# Side-chain choices in a minibinder against ribosomal protein bS16

How do you grip a surface where long, flexible lysines and arginines sit among threonine hydroxyls, prolines and tyrosines? Water already solvates the polar groups well, so a binder has to repay whatever it buries. That is the problem posed by this site on bS16, a protein of the bacterial small ribosomal subunit. Everything said here about binding comes from computed structures and predicted outcomes, with nothing measured.

Target sequence: MAVKLRLKRMGKKRQPIYKVVAADSRSPRDGKFIEAIGTYNPKTEPAAVEIKEERALYWLNVGAQPTTTVRNLLSAQGIFLKRQLQKKGLSEQEIEAKLEEWKKMKQVGLEAKLSKKSAKSKKEETKSEEVKSEDSQEAQGTASEEA

Starting minibinder, 94 residues: SEEEFYKYLAERAFDEIIKYIKEYGKGLSKKELDEMINAIKKKENGMKKYSYDSVADFLDDAIAIGAKYLSSKSYAKYIEAIMDLKEEFEREVQ

The predicted pose of the binder on its target:
């Protein structure tokens, strides 16, 4: 049995909330999965991600293969880091400390990037808008901006 | 043959994904749009054998590529379109 960790629509069409599921990769049938291990809402900024950490770790440890999208979600949640530390045999206390340090450094880096990106995005946004204005800003702006 | 069937589905999926990129990528620069299209093309061309798994993986790779380029609003619409394509694909192989 080959198991994939993949996205699945959570409910009705046009609802942009998805389940992260463990599913048999050989089953083509709609709606079938073994277990839901999280949710993903890409519509929010930042995207809302909830992962059942213990279930994700379980499936990874039994050889489940995440799709590229799910792999990116798990990586951003620190799941692969925690798995690596558990494999090294660190105590739970040491693992928690390292994860907290990772979260802090990730937050510091994010804040630095946001400060830098804010200044750079202002400059790049102005440049991009000049190019788009030359090309037909009203038509594109109307289509993109709901005008 | 079964491989020819999946190749046909992959090629049709590729064409649909390009349409979605052009529709939901209108806010991208020409360079970004070309990079996104190129990334999709590389994934499709990289399939050695066409099977259920390779087409399913291709559709998910397209989702992941969209995350790199599209704004949150455009990306949400793009994922919805690819999810529709995935459901159609799964119905056709039942």
């Amino acid at each position: 049995m080959a198991v994939k960790l993949r996205l699945k629509r959570m409910g009705k069409k046009r609802q942009p909330i998805y389940k992260v599921v463990a599913a048999d990769s050989r089953s083509p049938r709609d709606g079938k999965f073994i277990e839901a291990i999280g949710t993903y809402n890409p519509k929010t900024e930042p995207a809302a991600v909830e992962i059942k950490e213990e279930r994700a770790l379980y499936w990874l440890n039994v050889g489940a293969q995440p799709t590229t999208t799910v792999r990116n979600l798990l990586s951003a949640q620190g799941i692969f880091l925690k798995r690596q530390l558990q494999k090294k045999g660190l105590s739970e206390q040491e693992i928690e400390a390292k994860l907290e340090e990772w979260k802090k450094m990730k937050q510091v880096g994010l804040e630095a990037k946001l400060s830098k990106k804010s200044a750079k995005s202002k400059k790049e946004e102005t440049k991009s808008e000049e190019v788009k204005s030359e090309d037909s800003q009203e038509a594109q702006g109307t289509a993109s901006e709901e005008a | 043959s079964e491989e020819e069937f999946y190749k046909y589905l992959a090629e049709r999926a590729f064409d649909e994904i390009i349409k979605y990129i052009k529709e939901y990528g209108k806010g991208l620069s020409k360079k970004e749009l070309d990079e996104m299209i190129n990334a999709i093309k590389k994934k499709e061309n990289g399939m050695k054998k066409y099977s259920y798994d390779s087409v399913a993986d291709f559709l998910d790779d397209a989702i992941a590529i969209g995350a790199k380029y599209l704004s949150s609003k455009s990306y949400a619409k793009y994922i919805e379109a690819i999810m529709d394509l995935k459901e159609e694909f799964e119905r056709e192989v039942q």

Each step makes one or more swaps in the binder and is compared with the parent sequence, meaning the best design up to that point.

## Step 1: E80V

Binder E80, on helix 4, forms a salt bridge with target R9, hydrogen-bonds with R9, Y18 and the R14 backbone, and rests against R14. According to the prediction, the E80V variant binds far worse than the parent sequence and is dropped. No reliable bound structure emerges, probably because valine offers neither charge nor side-chain hydrogen bonding.

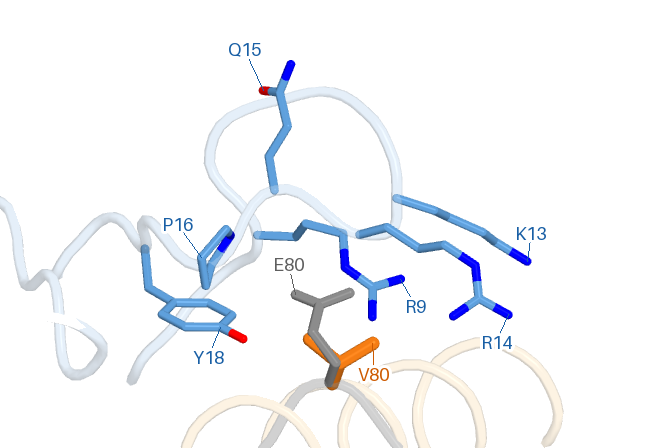
E80V laid onto the parent's pose, with the old side chain gray, the new one orange, and target residues including R9, R14 and Y18 blue. These views use one predicted model apiece and draw its polar contacts as dashes; some don't hold up in repeat predictions, and the text doesn't count them.

## Step 2: E80D

The same glutamate facing target R9 is now shortened by one methylene. Against the parent sequence, predicted binding is stronger, and E80D is kept. D80 retains the salt bridge and hydrogen-bonds through its backbone to target R9 and Y18, though the R14 contacts go. Binder S72 gains a hydrogen bond to the target's T44 backbone. The shorter acid may let helix 4 seat more comfortably.

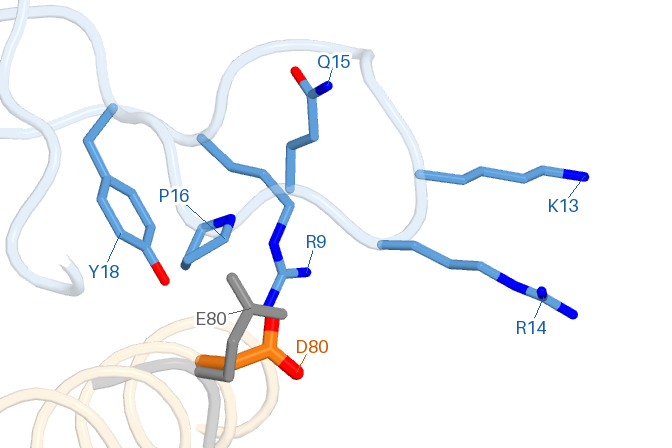
E80D with target R9, R14, P16 and Y18.

## Step 3: A64V, Y75R and D80L

Binder A64, on helix 3, meets target T68 and T69. On helix 4, Y75 lies against target P42 and D80 pairs with target R9. After all three swaps, the binder is expected to lose much of its affinity, so the parent stands. The complex cannot be modelled convincingly. Losing the acid is a plausible cause, but the swaps' effects cannot be separated.

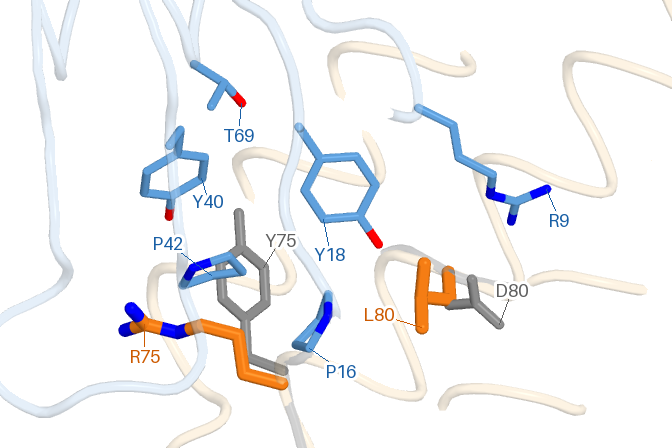
Y75R and D80L overlaid on the parent's pose, near target R9, Y18, Y40 and P42.

## Step 4: D80Y

Tyrosine replaces the aspartate that engages target R9 and Y18. The computed result is a large regression, and D80 stays. The variant has no dependable binding mode, which suggests that a bulky ring with a hydroxyl cannot stand in for a compact carboxylate.

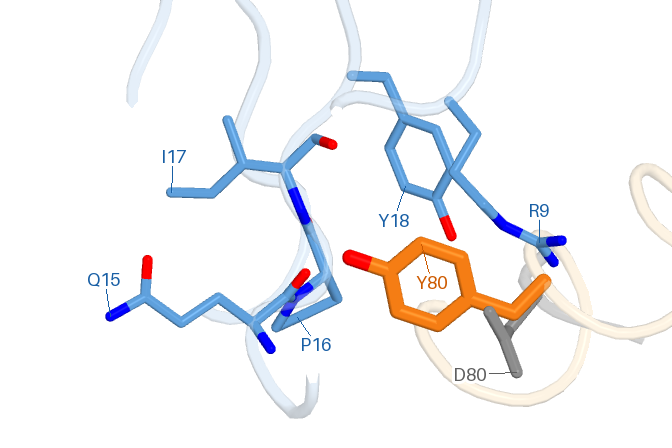
D80Y placed on the parent's pose beside target R9, P16 and Y18.

## Step 5: D80N

Asparagine keeps roughly the shape of D80, the partner of target R9, but turns its acid into an amide. Compared with the parent sequence, the binder carrying D80N shows a large predicted loss of affinity and is discarded. Its placement becomes uncertain. With size nearly unchanged, the missing negative charge is the likeliest explanation.

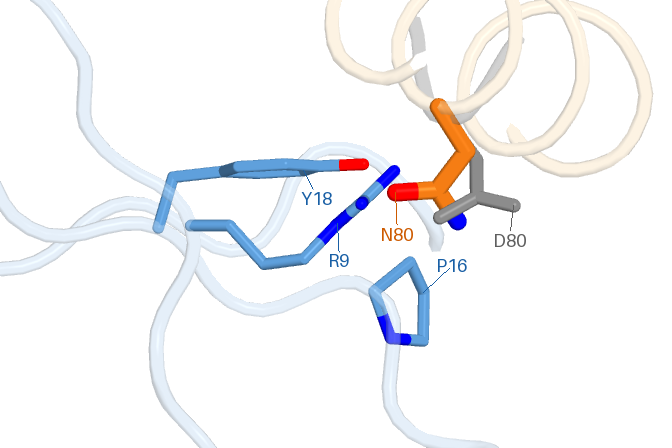
D80N superimposed on the parent's pose with target R9, P16 and Y18.

## Step 6: E87K

Binder E87, two turns along helix 4 from D80, also forms a salt bridge with target R9. Changing it to lysine sharply decreases modelled affinity, so E87 remains. No trustworthy complex results, presumably because attraction to the arginine has become repulsion.

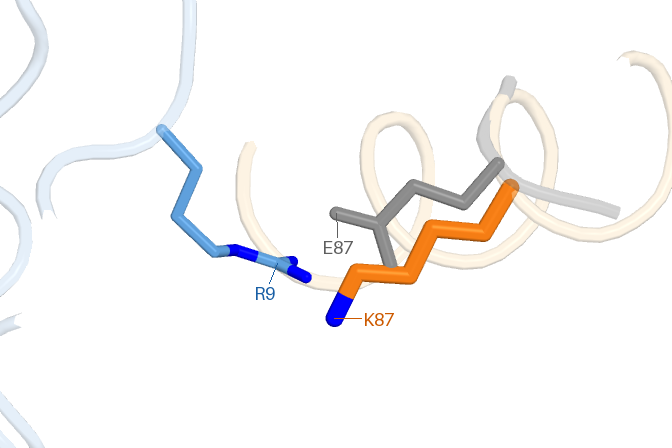
E87K laid onto the parent's pose next to target R9.

## Step 7: D84E

Binder D84 sits between positions 80 and 87 on the same helical face and likewise pairs with target R9. The prediction has D84E binding worse than the parent sequence, which is retained. E84 switches to a salt bridge with target K13. Binder M83 picks up target K8, while binder E90 loses target R29. The extra reach seems to carry the charge away from a more useful partner.

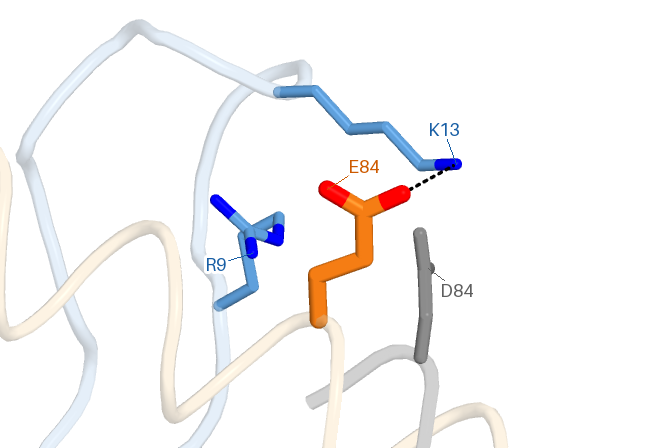
D84E with target R9 and K13.

## Step 8: G27S, D53E and Y75F

In the binder, loop residue G27 and helix 3 residue D53 have no consistent target contact, while Y75 leans on target P42. Versus the parent sequence, this trio is predicted to bind more strongly, and all three swaps carry forward.

The binder shifts. F75 touches target Y40 as well as P42, E53 grazes target K4, S25 and R26, and S27 stays uninvolved. Binder Y52 gains target R26, and binder D60 adds a backbone hydrogen bond to target T69. In exchange, binder S72, I79 and D80 let go of target T44, P42 and Y18, respectively. A less polar ring and a longer acid near basic residues could both help, but no swap can be credited alone.

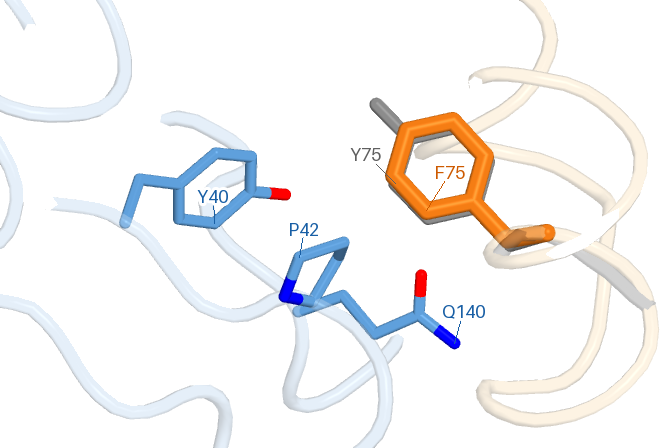
Y75F, with the old binder laid onto the new pose, near target Y40 and P42.

## Step 9: D60I

Binder D60, on helix 3, nestles against target T67 and T69, hydrogen-bonding to both and to the backbone of T68 and T69. After D60I, expect a large drop in affinity, so the parent is unchanged. The model finds no convincing arrangement. Aspartate suits the exposed amides and hydroxyls at the start of a helix, and isoleucine probably covers them without satisfying them.

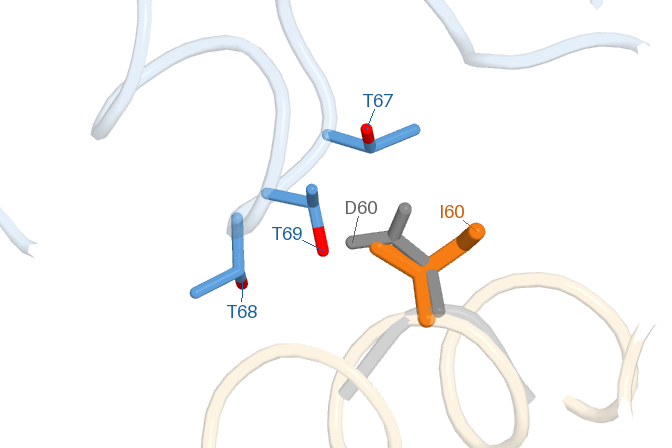
D60I overlaid on the parent's pose at target T67, T68 and T69.

## Step 10: L70S

L70 lies in the binder loop between helices 3 and 4, without lasting target contact. L70S comes out as a major predicted setback and is dropped. The bound geometry becomes unreliable, which the contacts do not explain. Perhaps the leucine helps hold the two helices in register.

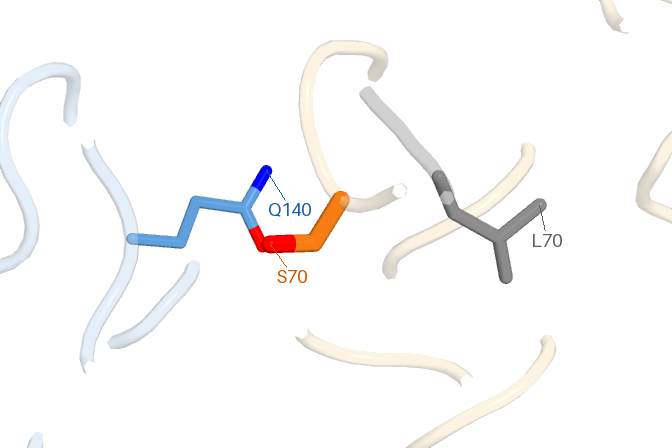
L70S placed on the parent's pose, with target Q140.

## Step 11: D80K

Lysine replaces binder D80, which now contacts target R9 and the R14 backbone. Relative to the parent sequence, the D80K binder shows a steep fall in computed affinity and is set aside. It has no well-defined docking position, consistent with repulsion from target R9 and with the neutral replacements tried here.

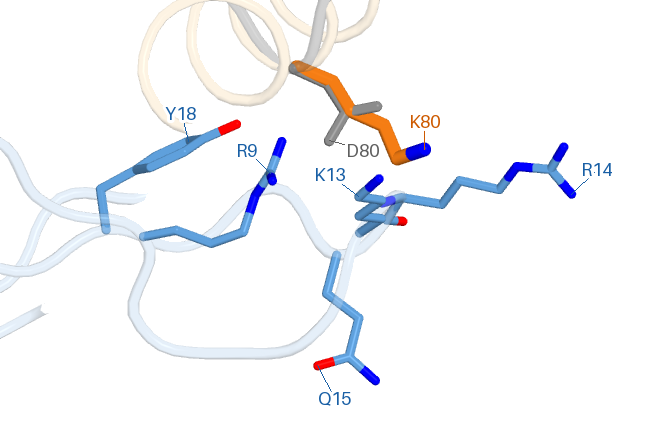
D80K superimposed on the parent's pose among target R9, K13, R14 and Y18.

## Step 12: E87Q

Binder E87, still paired with target R9, becomes its neutral amide. This swap greatly lowers predicted affinity and is not kept. Q87 only brushes target R9 and K13, and the binder moves, its Y52 gaining a hydrogen bond to the target's S27 backbone. Simply removing the charge appears costly, even without reversing it.

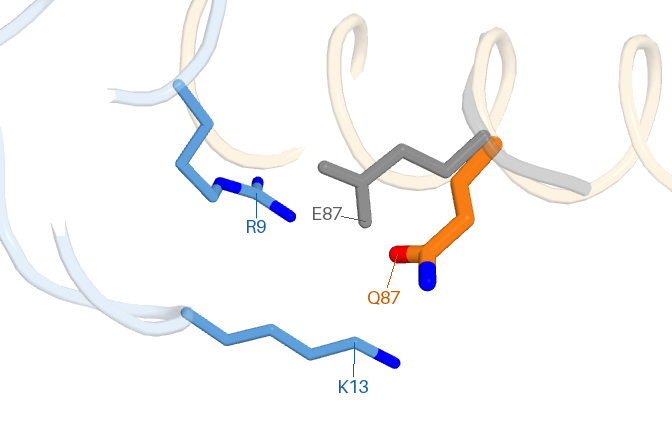
E87Q with target R9 and K13.

## Step 13: E32Y, E87I and Q94Y

Binder E32, on helix 2, pairs with target K120 while lying near the like-charged E124. Binder E87 bridges to target R9, and terminal Q94 skims target P28, R29 and D30. The triple variant is predicted to bind far worse, leaving the parent in place.

In a shifted pose, Y32 has no stable partner, I87 touches target D30 and Y94 touches target P28. Binder S72 gains target K43, and binder Y52 loses target R26. Losing the R9 bridge fits the other results at position 87, though the accompanying swaps may contribute.

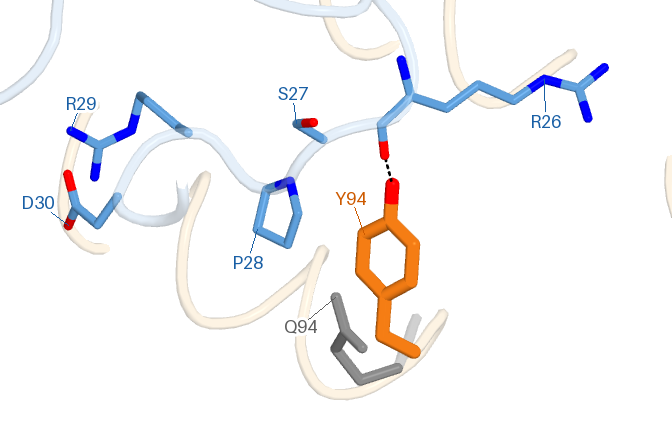
Q94Y with target residues R26 through D30.

## Step 14: A76E

Binder A76, on helix 4, tucks against target K43. Set against the parent sequence, A76E is much weaker in the prediction, so alanine stays. No credible pose is found. An acid beside a lysine looks attractive, but this spot may only have room for a small side chain.

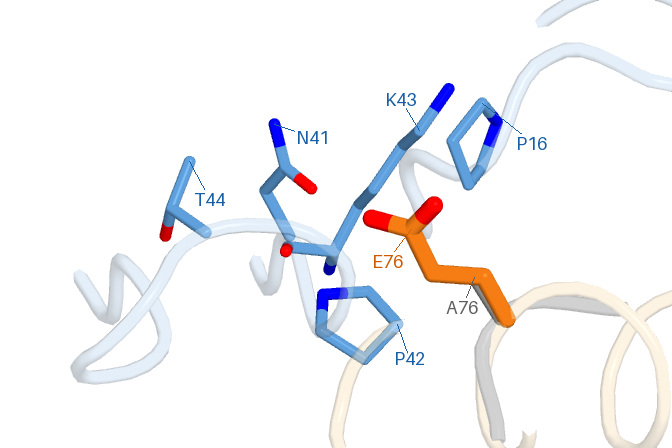
A76E laid onto the parent's pose near target P16, P42 and K43.

## Step 15: Y52W

Binder Y52, on helix 3, lies along the target loop at R26, S27 and P28. With Y52W, the binder is expected to gain affinity, and this variant becomes the parent sequence. The pose adjusts so that W52 rests on target P28, while binder E53 and S72 settle against target K4 and K43, respectively. Binder D60 loses its backbone hydrogen bond to target T69, and binder E90 approaches the like-charged target D30. The broad indole may suit proline's ring well enough to outweigh those costs.

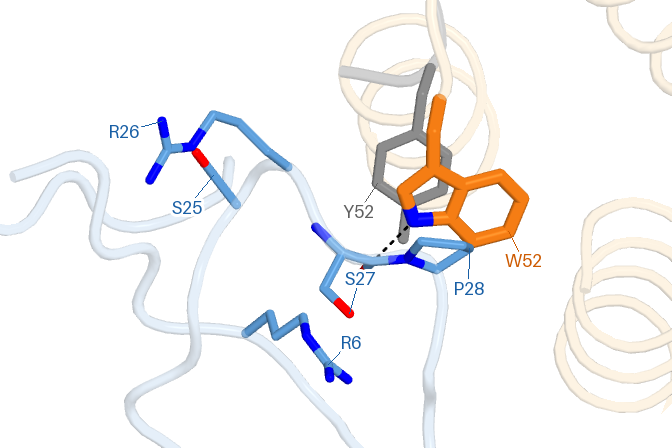
Y52W with target R6, R26, S27 and P28.

## Step 16: S71D, S72K and I79F

Binder loop residue S71 has no regular target partner. On helix 4, S72 touches target K43 and hydrogen-bonds to E45, and I79 sits against target Y18. The modelled outcome is a large regression, and none of the swaps is retained.

D71 remains unengaged, K72 forms a salt bridge with target E45, and F79 reaches target L7, Y18 and Y40. However, binder E53 and M83 lose their packing against target K4 and L7, respectively. The bulkier residues might disturb the wider fit, but the culprit is unresolved.

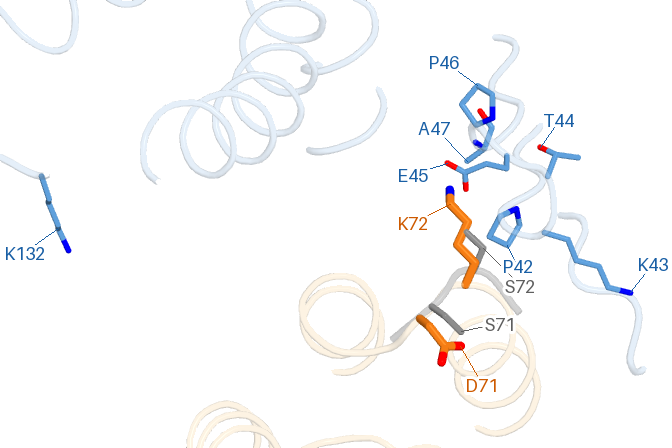
S72K and S71D with target K43, T44 and E45.

## Step 17: D60G

Glycine removes the binder side chain that hydrogen-bonds across target T67, T68 and T69. Next to the parent sequence, D60G shows a heavy loss of predicted affinity, and D60 stays. The complex is poorly defined. Since isoleucine and glycine both fare badly, lost hydrogen bonding is a likelier common cause than crowding.

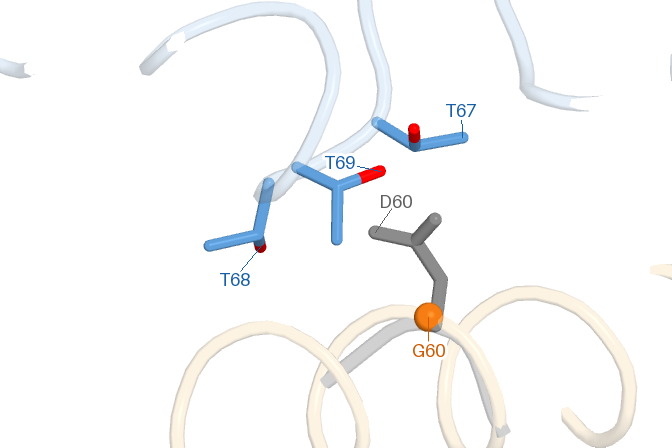
D60G overlaid on the parent's pose at target T67, T68 and T69.

## Step 18: D60Y, L70F and S72N

Binder D60 holds the target's threonine stretch, L70 makes no persistent target contact, and S72 meets target K43 and E45. Together, these swaps severely reduce computed affinity and are discarded. No binding mode can be assigned with confidence. Losing D60 could suffice, judging by the single swaps there, but this step does not isolate it.

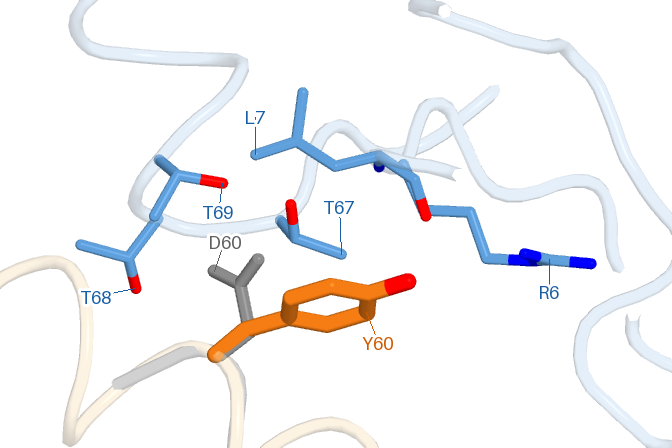
D60Y placed on the parent's pose near target R6, L7, T67, T68 and T69.

## The resulting design

The best design is the one from step 15, carrying G27S, Y52W, D53E, Y75F and E80D. It is predicted to bind far better than the start, with a confidently modelled interface.

Final sequence: SEEEFYKYLAERAFDEIIKYIKEYGKSLSKKELDEMINAIKKKENGMKKYSWESVADFLDDAIAIGAKYLSSKSFAKYIDAIMDLKEEFEREVQ

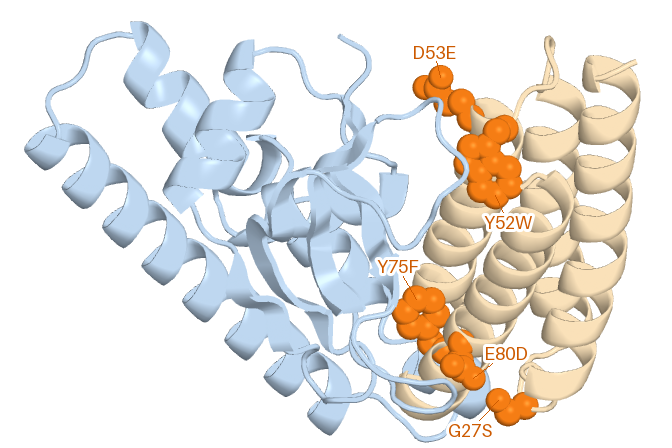
The whole final complex, with the target pale blue, the binder pale orange and side chains that differ from the start as orange spheres.

## What bS16 wants from a binder

The predictions favor precisely placed acids. On binder helix 4, D80, D84 and E87 converge on target R9, with aspartate preferred over glutamate at 80 and 84. On helix 3, D60 supplies a carboxylate to target T67 through T69. The final model also has binder D61 bonding to target T68, and binder E53 and D57 pairing with target K4, although none of these was tested alone.

Around those polar anchors, the models favor nonpolar packing: tryptophan at binder position 52 against target P28, and a small residue at 76 against target K43. Binder F75 on target P42, and binder I79 and M83 around target Y18, complete that surface, with less direct evidence for each.

The predictions argue against neutralizing or reversing the charge at binder positions 80 and 87, removing the acid at 60, or putting glutamate at 76 just because a lysine is nearby. They also favor keeping the binder's loop leucine at 70, even though it has no steady hold on the target.